# A nanobody against a fish death domain-containing protein

The starting design was a 114-residue nanobody resting against the helices of a death domain-containing protein from Oncorhynchus. All three of its CDR loops met the target, along with part of its framework. Structures and binding outcomes here were computed, not measured.

Target sequence: MDSSMYLYDVPPVLMEKFCKIIDSGDDSLGWRGLAARIVPSWTEVRRAERLEAIGKSPTRELIWSWAQQNKTVGDLVKVLEDMAHGRLLVMS

Starting nanobody: DVQLQESGGGLVQAGGSLRLSCAASGSSVEYILVGWWRQAPGKEREFVARILIDDFTSLADSVKGRFTISIDSAENTLALQMNRLKPEDTAVYYCFALGGGAYWGQGTQVTVSS

Backbone model:
């Protein structure tokens, strides 16, 4: 599989693994870090908080909404690398 | 805390091969992104290869066809097979893992002589 695959085409078992890891991650490396980069408004952050409170995956909701904009695996990798920005970049 | 440890670096003549390995200690956390970055003297750290969610493999254009990234499930290690090495591949190679947190290894020196 390659980075040009649309997110809505990613096999469900892989997407579930991704969501589980991000849902349990640290604030900046978890679903809130993801939301800060892929959703435009605080209203969507509050919606994700409600889902979490009732036992549902905030990451699944965020990714589903973002995938409707024809986003790809490559787009997701760029977001993940940006979330880890200070830990990926070592300035000489 | 998770620690990543690289091994397999060294000195090799151009055209040669090396295999790097990266092992994690103290972690039961699944990773979403694992990979290799490298840094040559006086240059910025650059991407070499990564695996996303154990399936989506990417390599930098400069190493495609020469390097292979894989997960060794028996050893539970990330590997980088480097073939047809060139002097321009000379760098410190760093292992990186993202999942629950973000972790770098200490680096392993690869030196390719002409």
């Amino acid at each position: 599989m390659d980075s040009s695959m649309y997110l809505y085409d990613v096999p469900p078992v892989l997407m579930e693994k991704f969501c589980k890891i991000i849902d349990s991650g640290d604030d900046s490396l978890g679903w809130r870090g993801l939301a800060a980069r892929i959703v435009p408004s605080w209203t969507e952050v509050r919606r994700a908080e409600r889902l979490e409170a009732i036992g549902k995956s905030p990451t699944r909701e965020l990714i589903w909404s973002w995938a409707q904009q024809n986003k790809t695996v490559g787009d997701l990798v760029k977001v993940l690398e940006d979330m880890a920005h200070g830990r990926l970049l070592v300035m000489s | 805390d998770v620690q990543l440890q690289e091994s397999g670096g060294g000195l090799v003549q151009a055209g040669g091969s090396l295999r790097l390995s990266c092992a994690a200690s103290g972690s039961s956390v699944e990773y979403i992104l694992v990979g290799w970055w490298r840094q040559a003297p006086g240059k910025e750290r650059e991407f070499v290869a990564r695996i996303l969610i154990d399936d989506f493999t990417s390599l930098a254009d400069s190493v495609k066809g020469r390097f292979t990234i894989s997960i060794d499930s028996a050893e539970n290690t990330l590997a980088l097979q480097m073939n047809r090495l060139k002097p321009e591949d000379t760098a410190v190679y760093y292992c990186f893992a993202l999942g629950g947190g973000a972790y770098w290894g200490q680096g392993t020196q690869v030196t390719v002589s002409s």

Numbering runs sequentially along each chain, without an antibody scheme. CDR1 lay against target F18, I21 and I22. CDR2 covered a hydrophobic surface including L14, F18, V73 and V77, and formed salt bridges with K17 and E81. CDR3 and the framework reached target L29, L80, R87 and L88. Each step made substitutions in the nanobody and was compared with the parent, the best design up to that point.

## CDR2 beside target V77 and E81

Step 1 changed R to K at position 50 and L to I at position 52. Both original residues touched target V77, and R50 also formed the salt bridge with E81. Predicted binding was reduced. I52 still met V77, whereas K50 kept only the salt bridge, suggesting that arginine offered useful packing as well as charge.

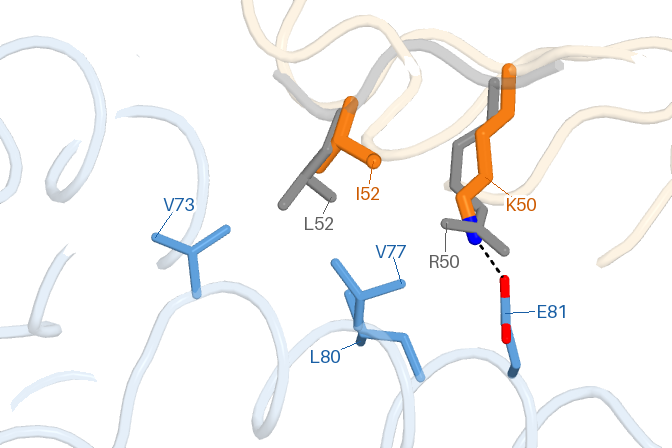
R to K at 50 and L to I at 52 near target V77 and E81, with old side chains gray, new ones orange and target residues blue. In every panel, a dashed line is a polar contact in that particular model; only those that persist from model to model count as bonds in the text.

## CDR1 and CDR3 at the rim

Step 2 changed L to K at position 33 and L to F at position 98. L33 had grazed target E81, while L98 lay against L29 and L80. Predicted binding was greatly reduced. The variant could not be placed reliably, so contacts offered no explanation.

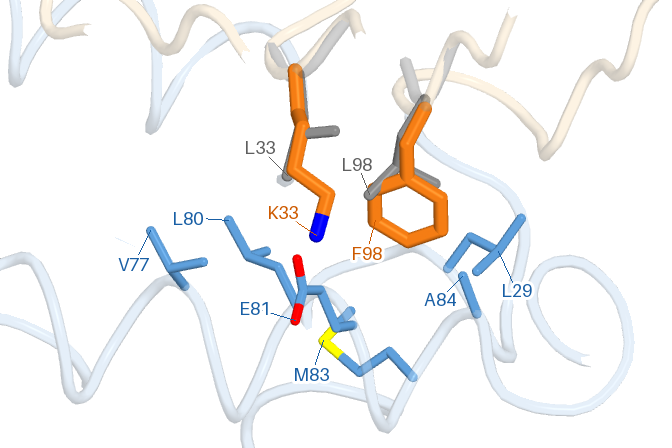
L to K at 33 and L to F at 98, overlaid on the parent's pose near target L29, L80 and E81.

In step 3, Y became W at position 31 and L became R at position 33. Y31 had only brushed target K17 and I21, as L33 had E81. The result was greatly reduced predicted binding, with no dependable pose. Positive charge at 33 had now twice failed to help despite the nearby glutamate, though never as a lone substitution.

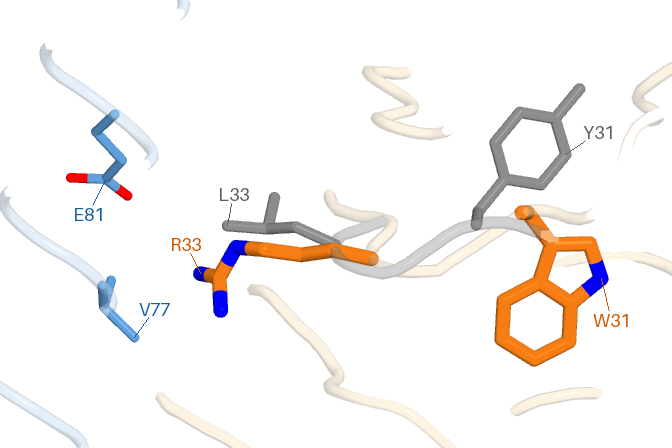
Y to W at 31 and L to R at 33, overlaid on the parent's pose near target V77 and E81.

Step 4 changed Y to D at position 31, near target K17 and I21, and A to D at position 102, which rested on R87. Predicted binding was sharply reduced. The placement was too uncertain to show whether either aspartate reached its basic neighbor.

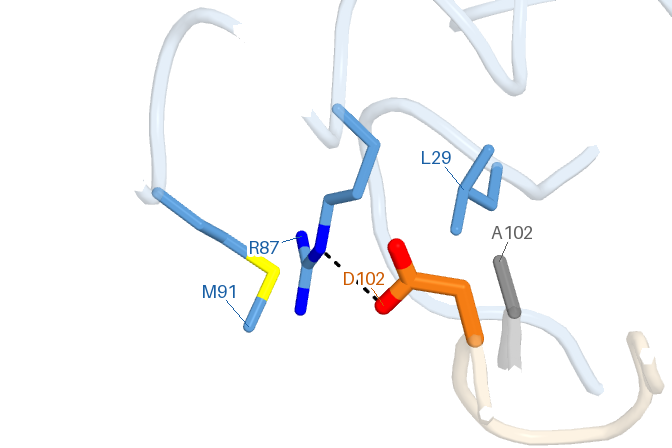
A to D at 102, with target L29, R87 and M91.

## The hydrophobic surface around target F18 and L80

Step 5 changed I to V at position 32 and L to F at position 52. I32 had contacted target F18, I21 and I22, and L52 only V77. Predicted binding improved, and this variant became the parent. V32 kept the same partners, while F52 reached F18, V73, L76, V77 and L80. Filling this nonpolar hollow was the likeliest benefit, although the substitutions were not separated. Binder G100 also gained a backbone hydrogen bond with target D26.

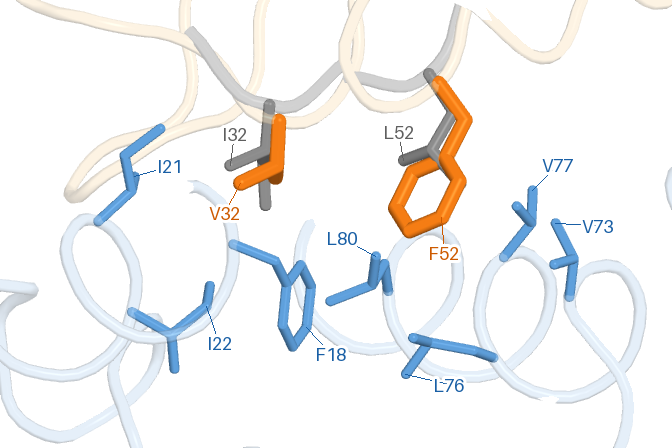
I to V at 32 and L to F at 52, among target F18, I21, V73, L76, V77 and L80.

Step 6 changed L to I at position 33, which skimmed target V77 and E81, and Y to V at position 103, which had no lasting contact. Predicted binding was essentially unchanged, so the parent stayed. I33 reached L80 without evident benefit, and V103 remained clear of the target.

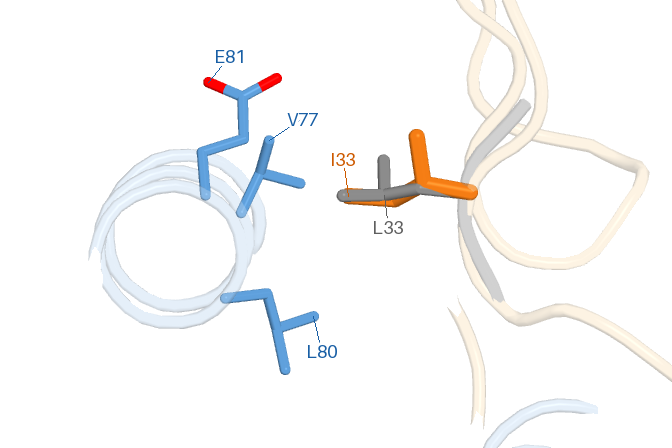
L to I at 33, with target V77, L80 and E81.

In step 7, D became Y at position 54 and L became M at position 98. D54 had been paired with target K17, and L98 had touched L80. This left predicted binding about the same, and neither was kept. Y54 leaned on K17, and M98 contacted both L80 and M83. Either the salt bridge was dispensable or the new packing compensated for it.

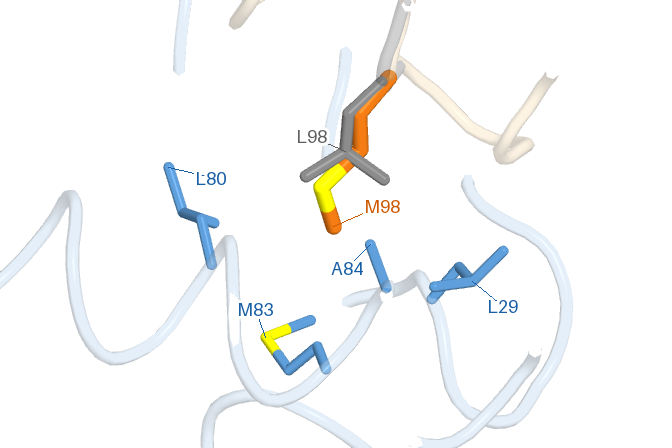
L to M at 98, with target L29, L80, M83 and A84.

## CDR3 and the target loop at D26

Step 8 changed I to L at position 53, against target L14 and F18, and G to R at position 100, whose backbone hydrogen-bonded to that of D26. Predicted binding was improved, and both were carried forward. L53 retained its partners. R100 preserved the D26 bond, lay against S24 and hydrogen-bonded to its backbone. Arginine's long reach to this polar edge plausibly helped, though L53 may have contributed.

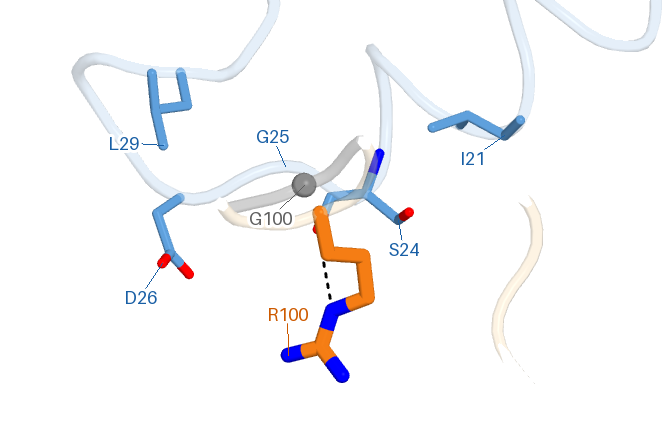
G to R at 100, with target S24, G25 and D26.

## CDR2 and the flanking contacts

Step 9 changed R to S at position 50 and F to V at position 52. R50 had engaged target V77 and E81, and F52 had filled the hollow. Predicted binding was heavily reduced. S50 made only a hydrogen bond to E81, and V52 reached just V77 and L80. Binder L53 also lost target L14, and D55 lost a backbone bond with M1. The smaller side chains probably left the center underfilled.

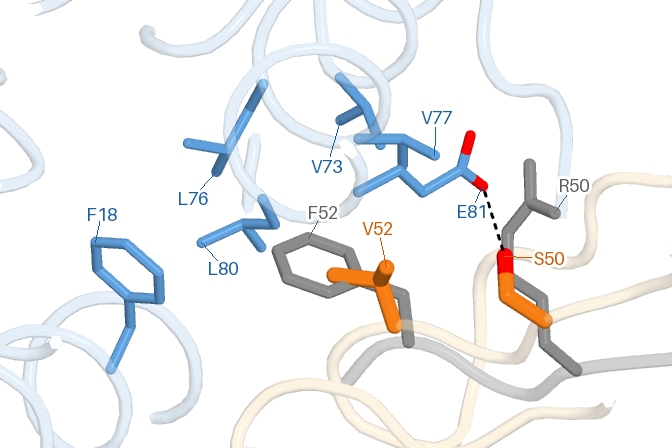
R to S at 50 and F to V at 52, with target F18, V77, L80 and E81.

Step 10 changed Y to Q at position 31, lightly touching target K17 and I21, and F to W at position 52, in the hollow. Predicted binding was greatly reduced here too. Q31 made no stable contact, while W52 gained V10 but lost L80. The larger ring may have fitted poorly, but the contacts did not clearly explain so large a drop.

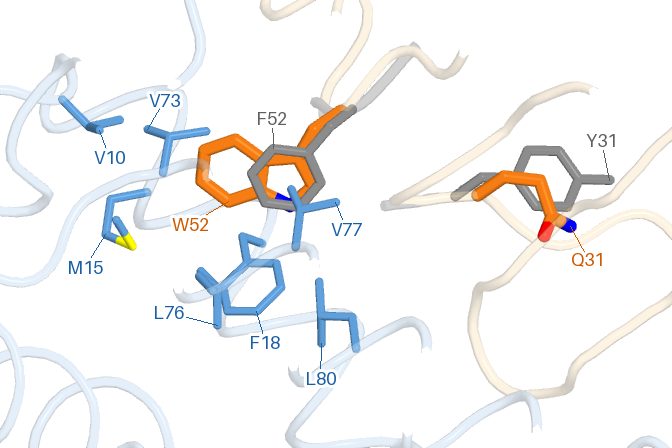
Y to Q at 31 and F to W at 52, with target V10, F18, L76 and L80.

In step 11, T became P at position 57 and F became T at position 96. The old residues had merely grazed target M1 and A84, respectively. Predicted binding was effectively unchanged, and the parent stood. P57 remained marginal and T96 met L88, suggesting some latitude at both positions.

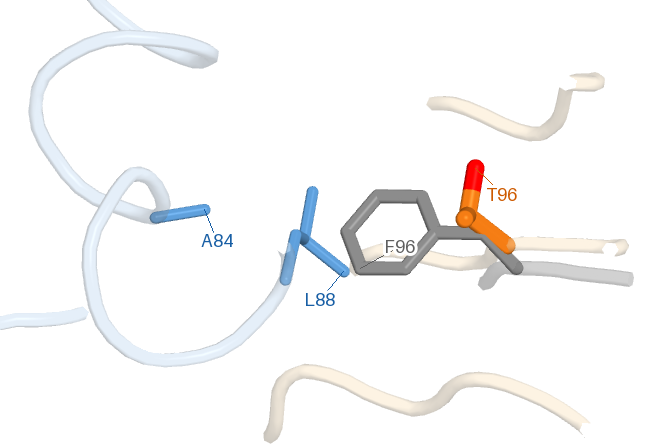
F to T at 96, with target A84 and L88.

Step 12 changed L to S at position 33 and R to K at position 50. Both had bordered target V77 and E81, L33 loosely and R50 closely. Predicted binding was reduced. S33 lost contact, and K50 again kept the salt bridge without the packing, consistent with a preference for arginine.

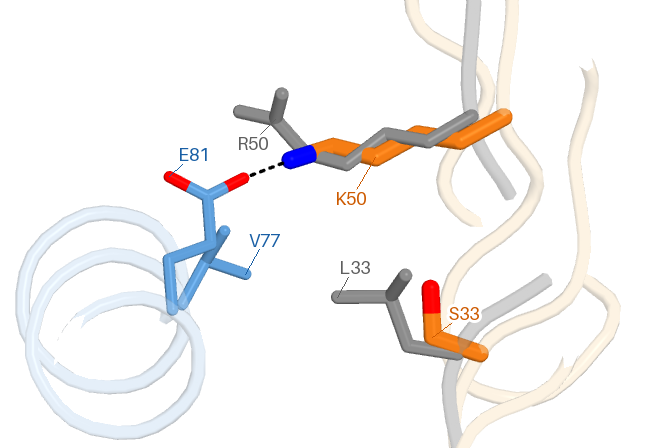
L to S at 33 and R to K at 50, with target V77 and E81.

Step 13 changed F to Y at position 52, in the hollow, and A to E at position 102, then just brushing target L29. Greatly reduced predicted binding followed, and no trustworthy pose emerged. Burying a hydroxyl among nonpolar residues could have been costly, but so could an acid at 102, as in step 4.

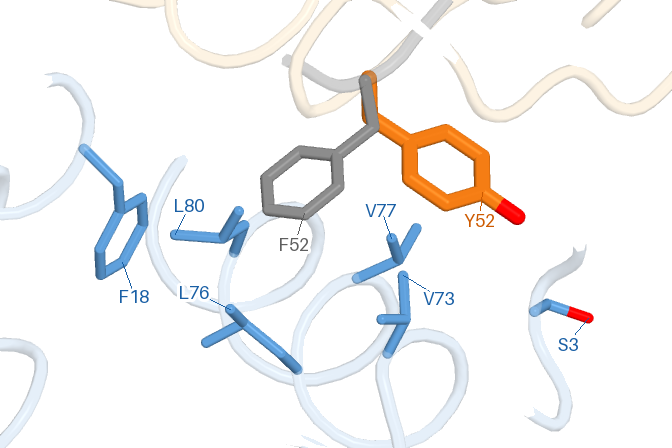
F to Y at 52, with target F18, V73, L76, V77 and L80.

## The target's N-terminus and the outer edges

Step 14 changed Y to F at position 31, glancing off target K17 and I21, and D to A at position 55. D55 had touched M1 and L14 and shared a backbone hydrogen bond with M1. Predicted binding improved, giving a new parent. F31 remained peripheral, A55 kept only the backbone bond, and binder R100 gained contact with target G25. Contacts explained little, but shedding polar groups beside hydrophobic residues may have eased their burial.

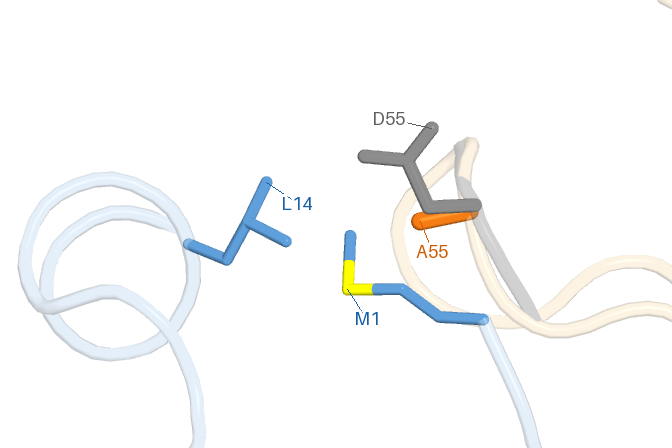
D to A at 55, with target M1 and L14.

Step 15 changed L to F at position 33 and G to N at position 101. L33 had skimmed target V77 and E81, and G101 had skimmed D26 and L29. Predicted binding was about unchanged, so neither was retained. F33 rested on E81 and N101 hydrogen-bonded to D26, but binder R100 lost its packing against S24 and G25, perhaps cancelling the gains.

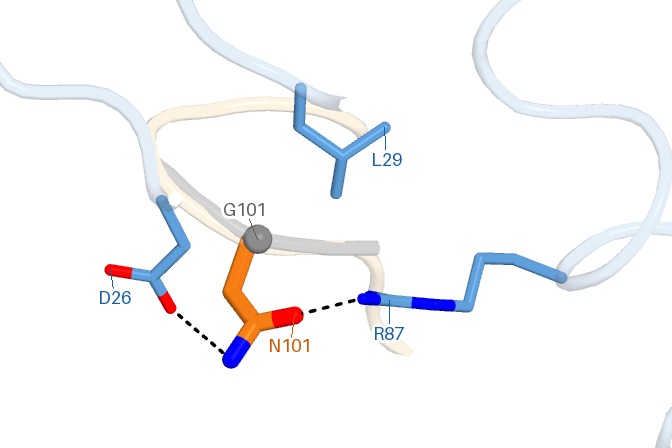
G to N at 101, with target D26, L29 and R87.

Step 16 changed F to N at position 56 and A to F at position 102. F56 had nestled among target M1, D2, M5, V10 and V73, and A102 had lain against R87. Predicted binding was greatly reduced. N56 kept only V73 and hydrogen-bonded to S3, while binder A55 lost its bond to M1. F102 touched A84, R87 and L88, but binder W104 lost its hold on the latter two. Lost aromatic packing and crowding beside W104 were both plausible causes.

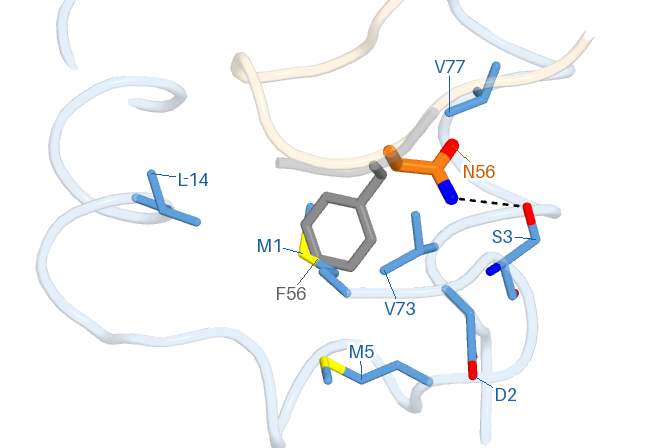
F to N at 56, with target M1, D2, S3, M5 and V73.

## What the target wants from a binder

The best design came from step 14 and carried F31, V32, F52, L53, A55 and R100. Its modelled interface was confident, and its predicted binding was greatly improved over the start.

Final nanobody: DVQLQESGGGLVQAGGSLRLSCAASGSSVEFVLVGWWRQAPGKEREFVARIFLDAFTSLADSVKGRFTISIDSAENTLALQMNRLKPEDTAVYYCFALGRGAYWGQGTQVTVSS

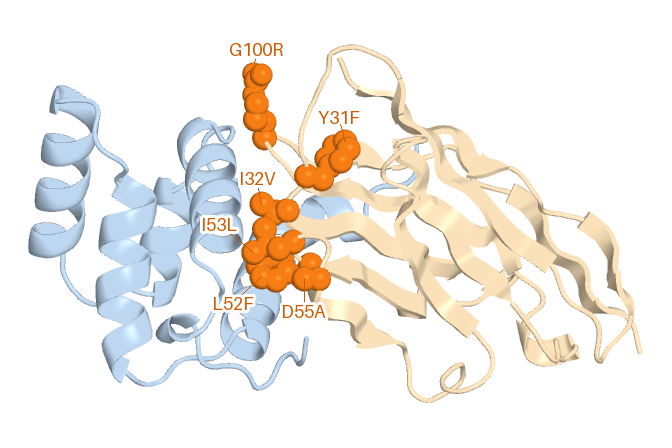
The final complex, with the target pale blue, the binder pale orange and side chains that differ from the start as orange spheres.

The predictions favored a hydrophobic center on the binder: phenylalanine at 52 in the hollow around target L76, phenylalanine at 56 against the N-terminal segment, and aliphatic residues at 32 and 53 beside F18. Around this they favored arginine at 50, for both V77 and E81, and at 100, for the S24 to D26 edge. Alanine suited 55 and 102, with binder W104 lying against target R87 and L88.

They disfavored replacing R50, exchanging F52 for a smaller, larger or more polar residue, putting asparagine at 56, and placing positive charge at 33 or acid or bulk at 102. Because substitutions came in pairs, each of these preferences remained an inference.